Target, a DUF2218 domain-containing protein from Acinetobacter: MNKISELRIDTVNAEKIIKKLTNHWRHKMAIEQYNDTFKIPFSKEINVFLTAYPDHLAAKVESENHEQLIETENVVLSHLNRMAQQEFAATWIRLES

Starting nanobody, numbered sequentially along the chain: QVQLVESGGGSVQAGGSLRLSCAASGSTSSIKIMGWFRQAPGKEREGVAALDLPNGNTYYANSVKGRFTVSLDNAKNTVYLQMNSLKPEDTALYYCAAADDGILTFRLARFFDYWGQGTQVTVSA

The two are predicted to dock like this:
């Protein structure tokens, strides 16, 4: 059963932030793009999705394991902060499955 | 541009100890995490232990917690794996790995950019 967590970051710079992050990870994994959403396959069991909107960045983590979900949330947010050179005050919302 | 050379492998009886070394050379200033993976015959490579260089945090697989200790000698750019209370199931080819991206789960080999050739550890009953 997949575990899902979502994050919303209010920013007008979502496209730029996502471009920096996908360029940073592109040499480590095959990143796919579906319309405005980028799929970042951390592993067979862990996928990260980033979507740029004009007024926010949407991030989603899907994982088969709760511990992996939490670890991946931290990795994603810390890298988004690094790419944006600021610390976003956003909280992951874990969806019930 | 980064070379990793493992040493210290060998054969030991169950309950014994070994200390593995991994010397890093080349363009090492970009490395943020160093760690150890192992692969037993017919099994997938698994993460064993890792060290986040900037903050010193350590990570261990549950199967080795309390028995293995990872440490760093900054002066020599060398990471060690102290393996105590060894069991036959610890038998594997042990690899040193390094990545230029910190705050990774050490279990995901695809995030590690540099790899050593491996050193064999054999634990007999």
């Amino acid at each position: 059963m997949n575990k899902i967590s979502e994050l919303r970051i209010d920013t007008v710079n979502a496209e730029k932030i996502i471009k920096k992050l996908t360029n940073h990870w592109r040499h480590k994994m095959a990143i796919e793009q579906y319309n405005d959403t980028f799929k970042i396959p951390f592993s067979k069991e862990i996928n990260v999705f980033l979507t740029a909107y004009p007024d926010h960045l949407a991030a989603k983590v899907e994982s088969e394991n709760h511990e992996q979900l939490i670890e991946t949330e931290n990795v994603v947010l810390s890298h988004l902060n690094r790419m944006a050179q600021q610390e976003f005050a956003a909280t992951w919302i874990r969806l019930e499955s | 541009q980064v070379q990793l050379v493992e040493s210290g492998g060998g054969s030991v009886q169950a309950g014994g100890s070994l200390r593995l070394s991994c010397a890093a050379s080349g363009s090492t200033s970009s490395i943020k995490i160093m760690g150890w993976f192992r692969q037993a015959p017919g099994k997938e490579r698994e993460g064993v232990a890792a060290l986040d260089l900037p903050n010193g945090n350590t990570y261990y697989a549950n199967s080795v917690k309390g028995r293995f200790t990872v440490s760093l000698d900054n002066a020599k750019n060398t990471v060690y794996l102290q393996m105590n209370s060894l069991k036959p199931e610890d038998t594997a080819l042990y690899y040193c790995a390094a990545a230029d991206d910190g705050i990774l789960t050490f279990r995901l080999a695809r995030f590690f950019d540099y790899w050593g050739q491996g050193t064999q550890v054999t634990v007999s009953a």

The site comprised helical target residues, including H24, W25, K28, E71, V75, H79 and R82, together with M29 and the strand and loop around P41 and F42. The nanobody addressed it through CDR3. All structures and outcomes here came from a prediction model rather than measurement, and may not reflect real binding.

Each step modified the best design so far, called the parent. Replacements always refer to the binder.

## Step 1: D101V

D101, in CDR3, hydrogen-bonded to the target's H24, W25 and H79, rested against both histidines, and formed a salt bridge with R82. Carrying D101V, the binder was predicted to bind less well than the parent. The model could not place it reliably. Valine has neither charge nor side-chain hydrogen-bond acceptors, which probably left those polar partners unsatisfied.

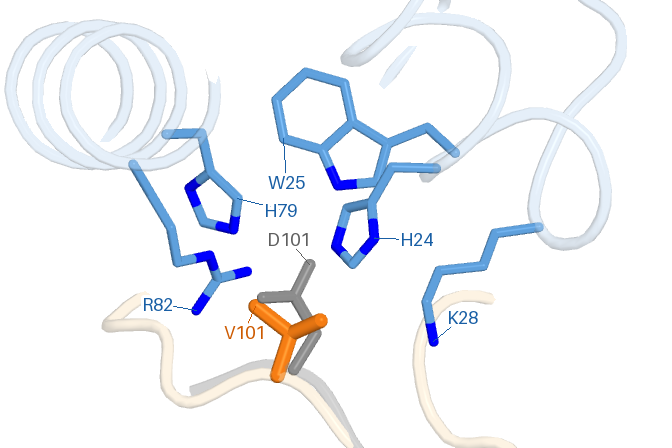
D101V laid onto the parent's pose near H24, W25, H79 and R82, with the old side chain gray, the new one orange and target residues blue. The close-ups each come from a single predicted structure, whose polar contacts are dashed; the text goes by what most predictions agree on, which may be fewer bonds.

## Step 2: D101P

Proline replaced the same aspartate, between the target's histidines and R82. D101P made for a worse predicted binder, with no dependable pose. Proline restricts the backbone, but losing the carboxylate was the simpler explanation, since it also covered valine.

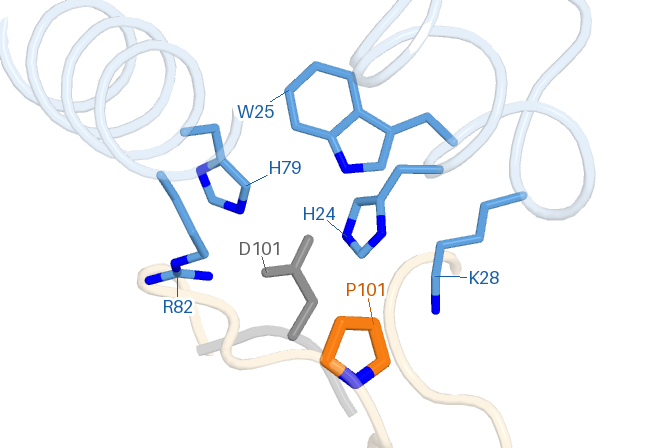
D101P with target residues H24, W25, K28, H79 and R82.

## Step 3: D101Y

Next, tyrosine took over from D101 facing the target's H24, W25, H79 and R82. Relative to the parent, D101Y weakened the modelled association, and the placement was again uncertain. A neutral hydroxyl on a large ring was apparently no substitute for a compact, charged acceptor.

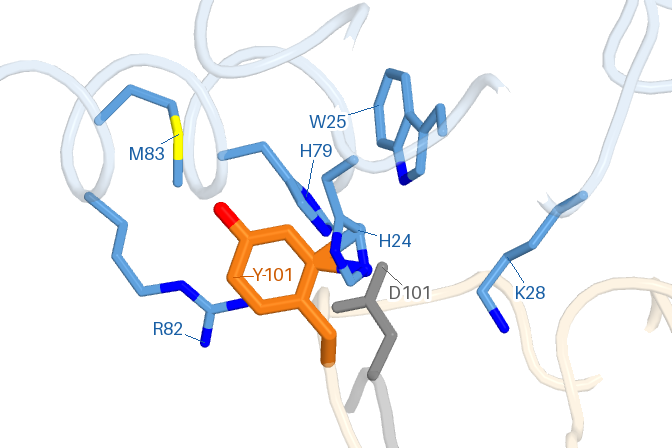
D101Y with target residues H24, W25, H79, R82 and M83.

## Step 4: L104R+D113T

In CDR3, L104 only grazed the target's V75, while D113 formed a salt bridge with its K28. The variant's predicted affinity decreased, and no trustworthy complex emerged. Removing the ion pair could have been responsible, as could putting a charge beside hydrophobic V75.

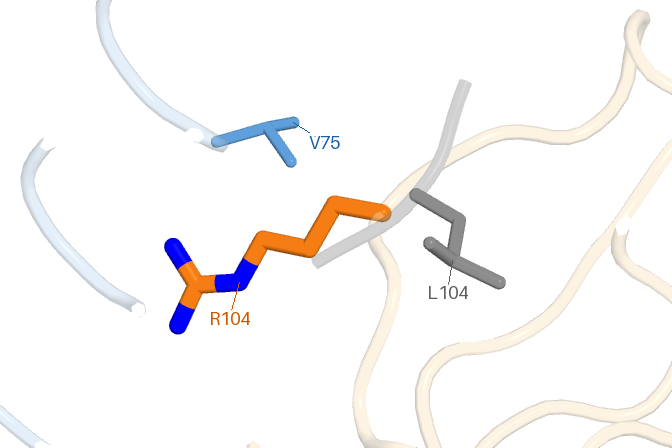
L104R laid onto the parent's pose beside the target's V75.

## Step 5: G102H+R110E

G102 made marginal contact with the target's H79. R110, further along CDR3, lay against the target's F42 and hydrogen-bonded to the backbone of P41 and F42. Carrying both replacements, the binder was impaired in predicted binding, with its position unresolved. Glutamate cannot donate hydrogen bonds to backbone carbonyls, and histidine may have cramped the loop; their effects were not separable.

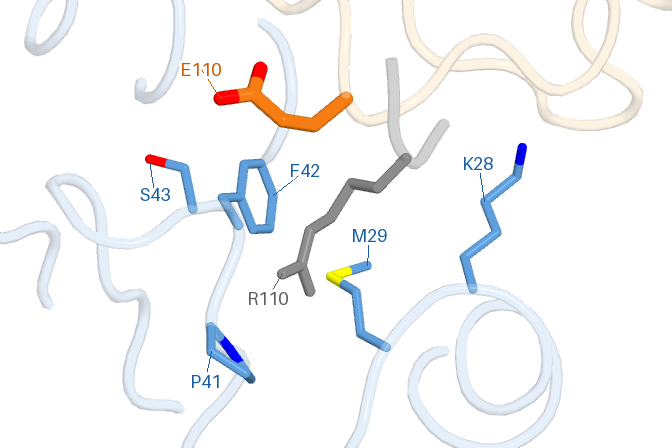
R110E with target residues K28, M29, P41, F42 and S43.

## Step 6: R110W

This time R110, with its bonds to the target's P41 and F42 backbone, was replaced alone. R110W made for a poorer binder in the model, which settled on no clear arrangement. Tryptophan could in principle stack on F42, but it probably lacked arginine's flexible reach toward the backbone.

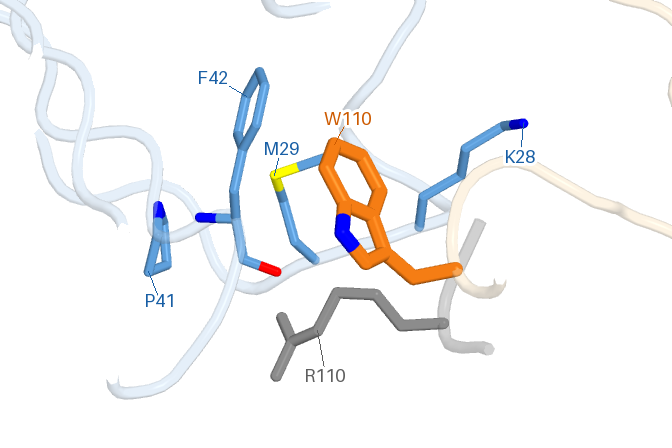
R110W with target residues K28, M29, P41 and F42.

## Step 7: D113Y

D113, the salt-bridge partner of the target's K28, became tyrosine. D113Y weakened the computed association and left the binding mode uncertain. With no second replacement involved, this suggested that the lysine favored an acidic partner here, consistent with step 4.

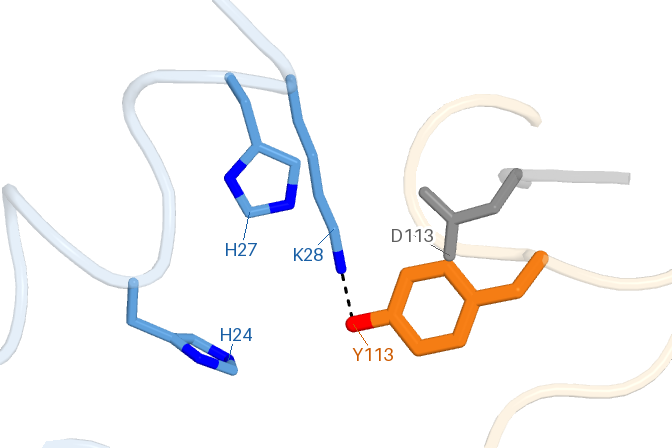
D113Y with target residues H24, H27 and K28.

## Step 8: G102Y+D113Y

Tyrosines replaced both G102, at the edge of the target's H79, and D113, opposite its K28. Predicted affinity fell below the parent's, without a credible pose. Because D113Y had already done that alone, little could be concluded about G102Y.

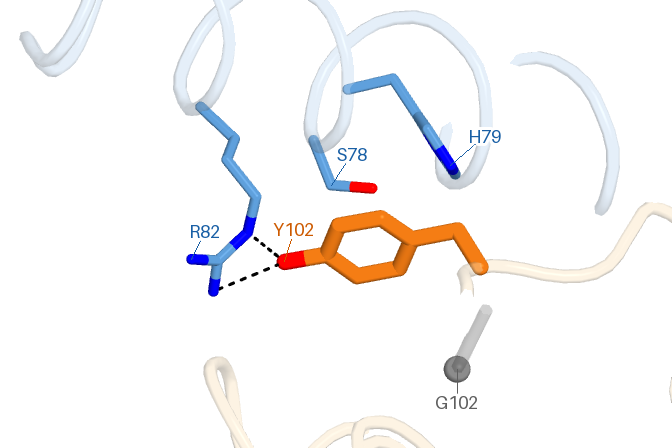
G102Y with target residues S78, H79 and R82.

## Step 9: R110Y

Tyrosine was tried in place of R110, alongside the target's P41 and F42. Carrying R110Y, the binder was expected to bind more weakly, and it could not be docked with certainty. Like glutamate and tryptophan, tyrosine lacks the long, flexible, positively charged hydrogen-bond donor that seemed to suit this stretch of backbone.

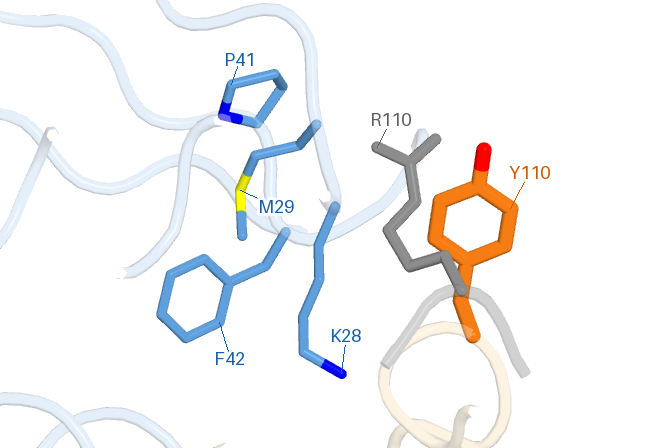
R110Y with target residues K28, M29, P41 and F42.

## Step 10: I33W+T105L

I33, in CDR1, had no persistent target contact, and T105, in CDR3, just brushed the target's E71. I33W+T105L made for a far better predicted binder and became the parent.

L105 packed against the target's F42, E71 and V75, while W33 made no lasting contact. The binder's I103 gained packing on R82, its F111 on V75, and its framework E44 on the target's K44. Meanwhile, the binder's R110 lost its F42 contacts and F111 stopped packing on K28. Leucine filling a largely hydrophobic patch was a plausible cause, but W33 might have helped by shaping the loop, and neither was tested alone.

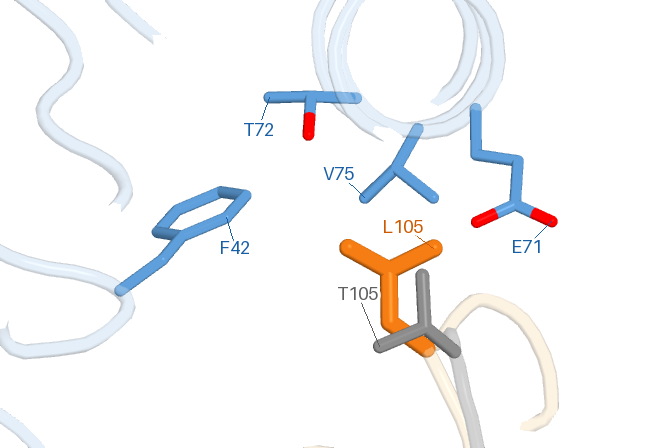
T105L with target residues F42, E71, T72 and V75.

## Step 11: D101A

In the new parent, D101 still bonded to the target's H24 and H79 and paired with R82. D101A greatly weakened the predicted association, and no reliable pose remained. Alanine is too small to crowd the site, so the missing carboxylate was the likeliest explanation for every result at this position.

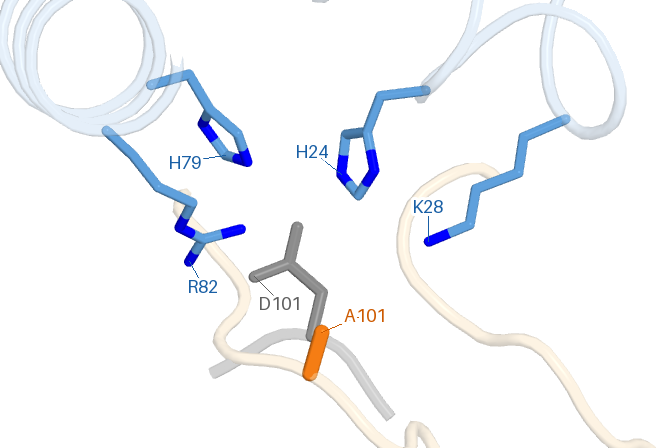
D101A laid onto the parent's pose near target residues H24, K28, H79 and R82.

## Step 12: I103V+L104T

I103 lay along the target helix, against V75, S78, H79 and R82, while L104 scarcely reached V75. The variant's computed affinity decreased sharply.

V103 kept no stable contact. T104 hydrogen-bonded to the target's W25 and packed against W25, V75 and H79, but the binder's D101 lost its links to H24, H79 and R82. The loop appeared to have shifted, through either replacement or both, and the new contacts evidently did not compensate.

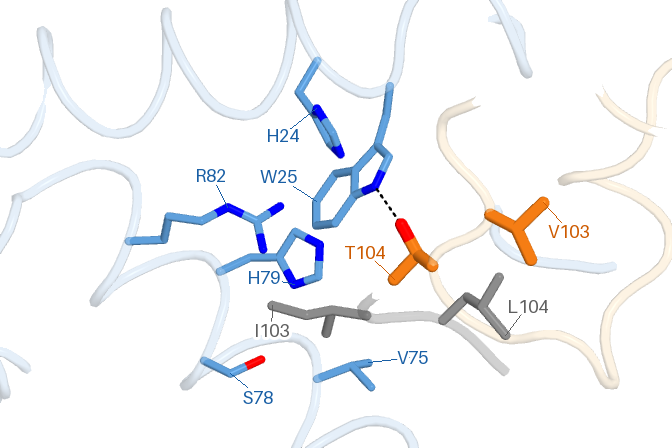
I103V+L104T with target residues H24, W25, V75, S78, H79 and R82.

## Step 13: L108W

L108, in CDR3, rested on the target's F42. Carrying L108W, the binder was severely impaired in predicted binding, and the model could not position it with confidence. Tryptophan kept the hydrophobic character, so its bulk was the probable problem.

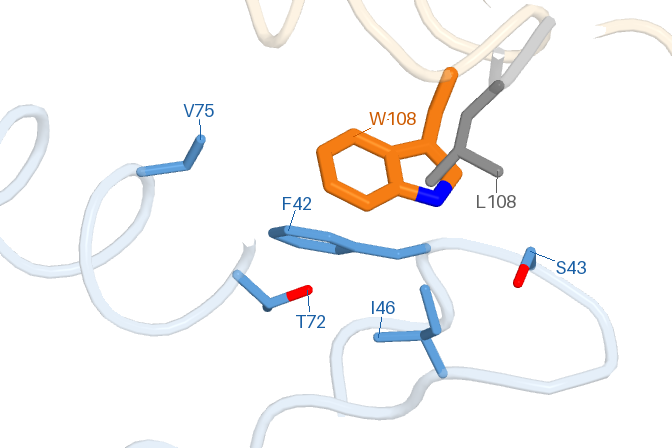
L108W with target residues F42, S43, I46, T72 and V75.

## Step 14: R107Y

R107, in CDR3, formed a salt bridge with the target's E71. R107Y made for a better predicted binder and was carried forward. Y107 hydrogen-bonded to the same glutamate, so a positive charge was apparently unnecessary. The contacts alone did not explain the gain, although a more rigid side chain may have cost less to order.

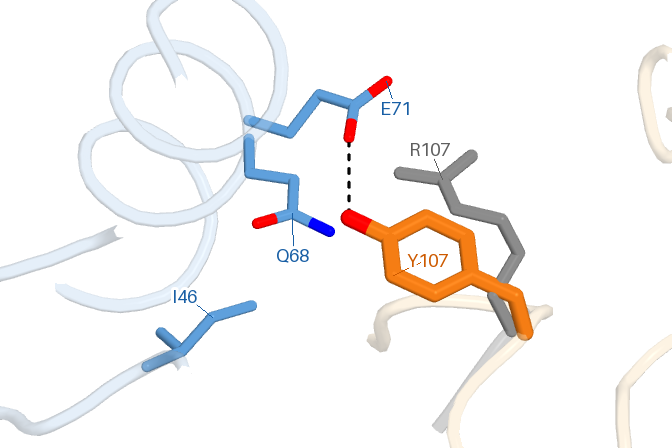
R107Y with target residues I46, Q68 and E71.

## Step 15: L105Y

L105 sat among the target's F42, E71 and V75. Relative to the parent, L105Y weakened the modelled association considerably and gave no convincing pose. The space probably suited a medium aliphatic side chain better than a longer ring with a polar tip.

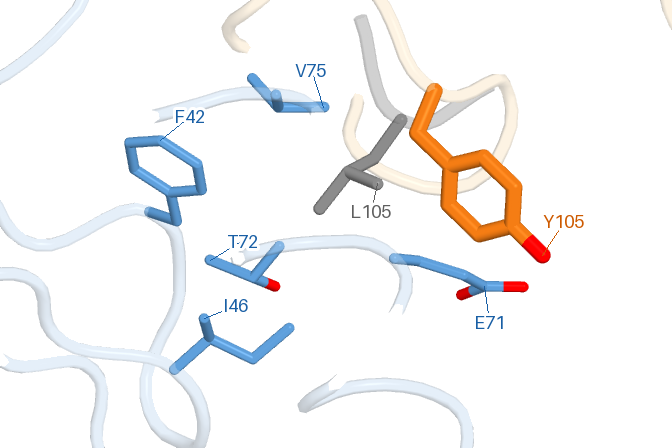
L105Y laid onto the parent's pose near target residues F42, I46, E71, T72 and V75.

## Step 16: L104I+L108V

L104 was still only skimming the target's V75, and L108 touched its F42 and S43. The variant's predicted affinity increased, and both replacements were kept.

I104 remained marginal, and V108 retained F42 but not S43. The additions came nearby, where the binder's L105 reached the target's T72 and Y107 packed against Q68. The β-branched side chains may have let the loop seat more closely, though neither could be credited individually.

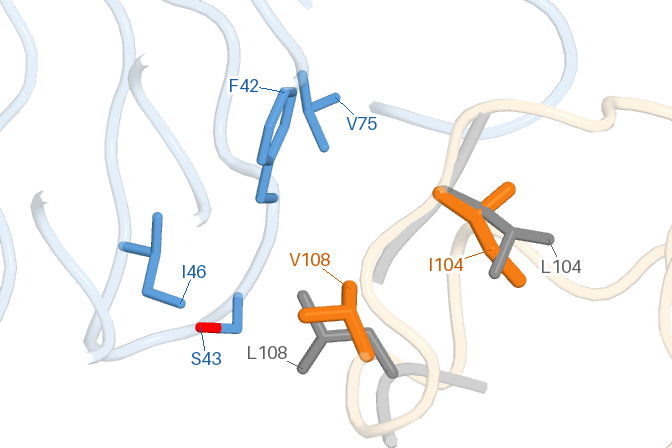
L104I+L108V with target residues F42, S43, I46 and V75.

## What the predictions favored

The best design was I33W+L104I+T105L+R107Y+L108V, with a confidently modelled interface and far better predicted binding than the start: QVQLVESGGGSVQAGGSLRLSCAASGSTSSIKWMGWFRQAPGKEREGVAALDLPNGNTYYANSVKGRFTVSLDNAKNTVYLQMNSLKPEDTALYYCAAADDGIILFYVARFFDYWGQGTQVTVSA

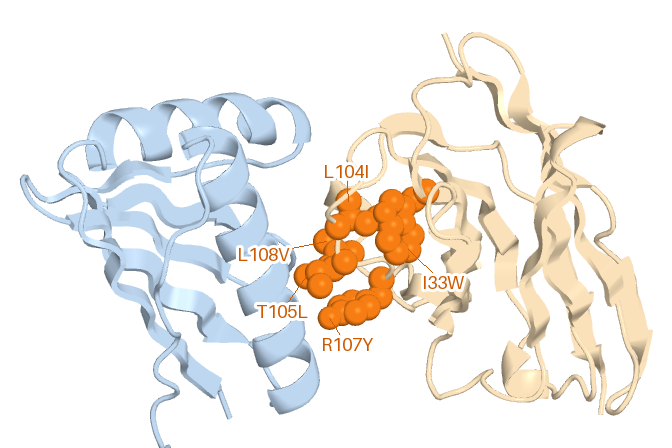
The final complex, with the target pale blue, the binder pale orange and side chains that differ from the start as orange spheres.

CDR3 carried nearly the whole interface. On the polar side, the predictions favored aspartate at 101 for the target's H24, H79 and R82, aspartate at 113 for K28, and arginine at 110 for the P41 backbone. Opposite E71, tyrosine at 107 was preferred to arginine.

For packing, they favored aliphatic side chains of moderate size: isoleucine at 103 along V75, S78 and H79, leucine at 105 among F42, E71, T72 and V75, and valine at 108 on F42. The binder's F111 covered W25, M29 and F42 and made a backbone hydrogen bond with K28, but was never varied. W33 and I104 came only in paired replacements, so their own value stayed uncertain.

The things to avoid, according to the model, were removing either aspartate's charge, putting large aromatics at 105, 108 or 110, and gaining contacts elsewhere at the expense of the D101 network.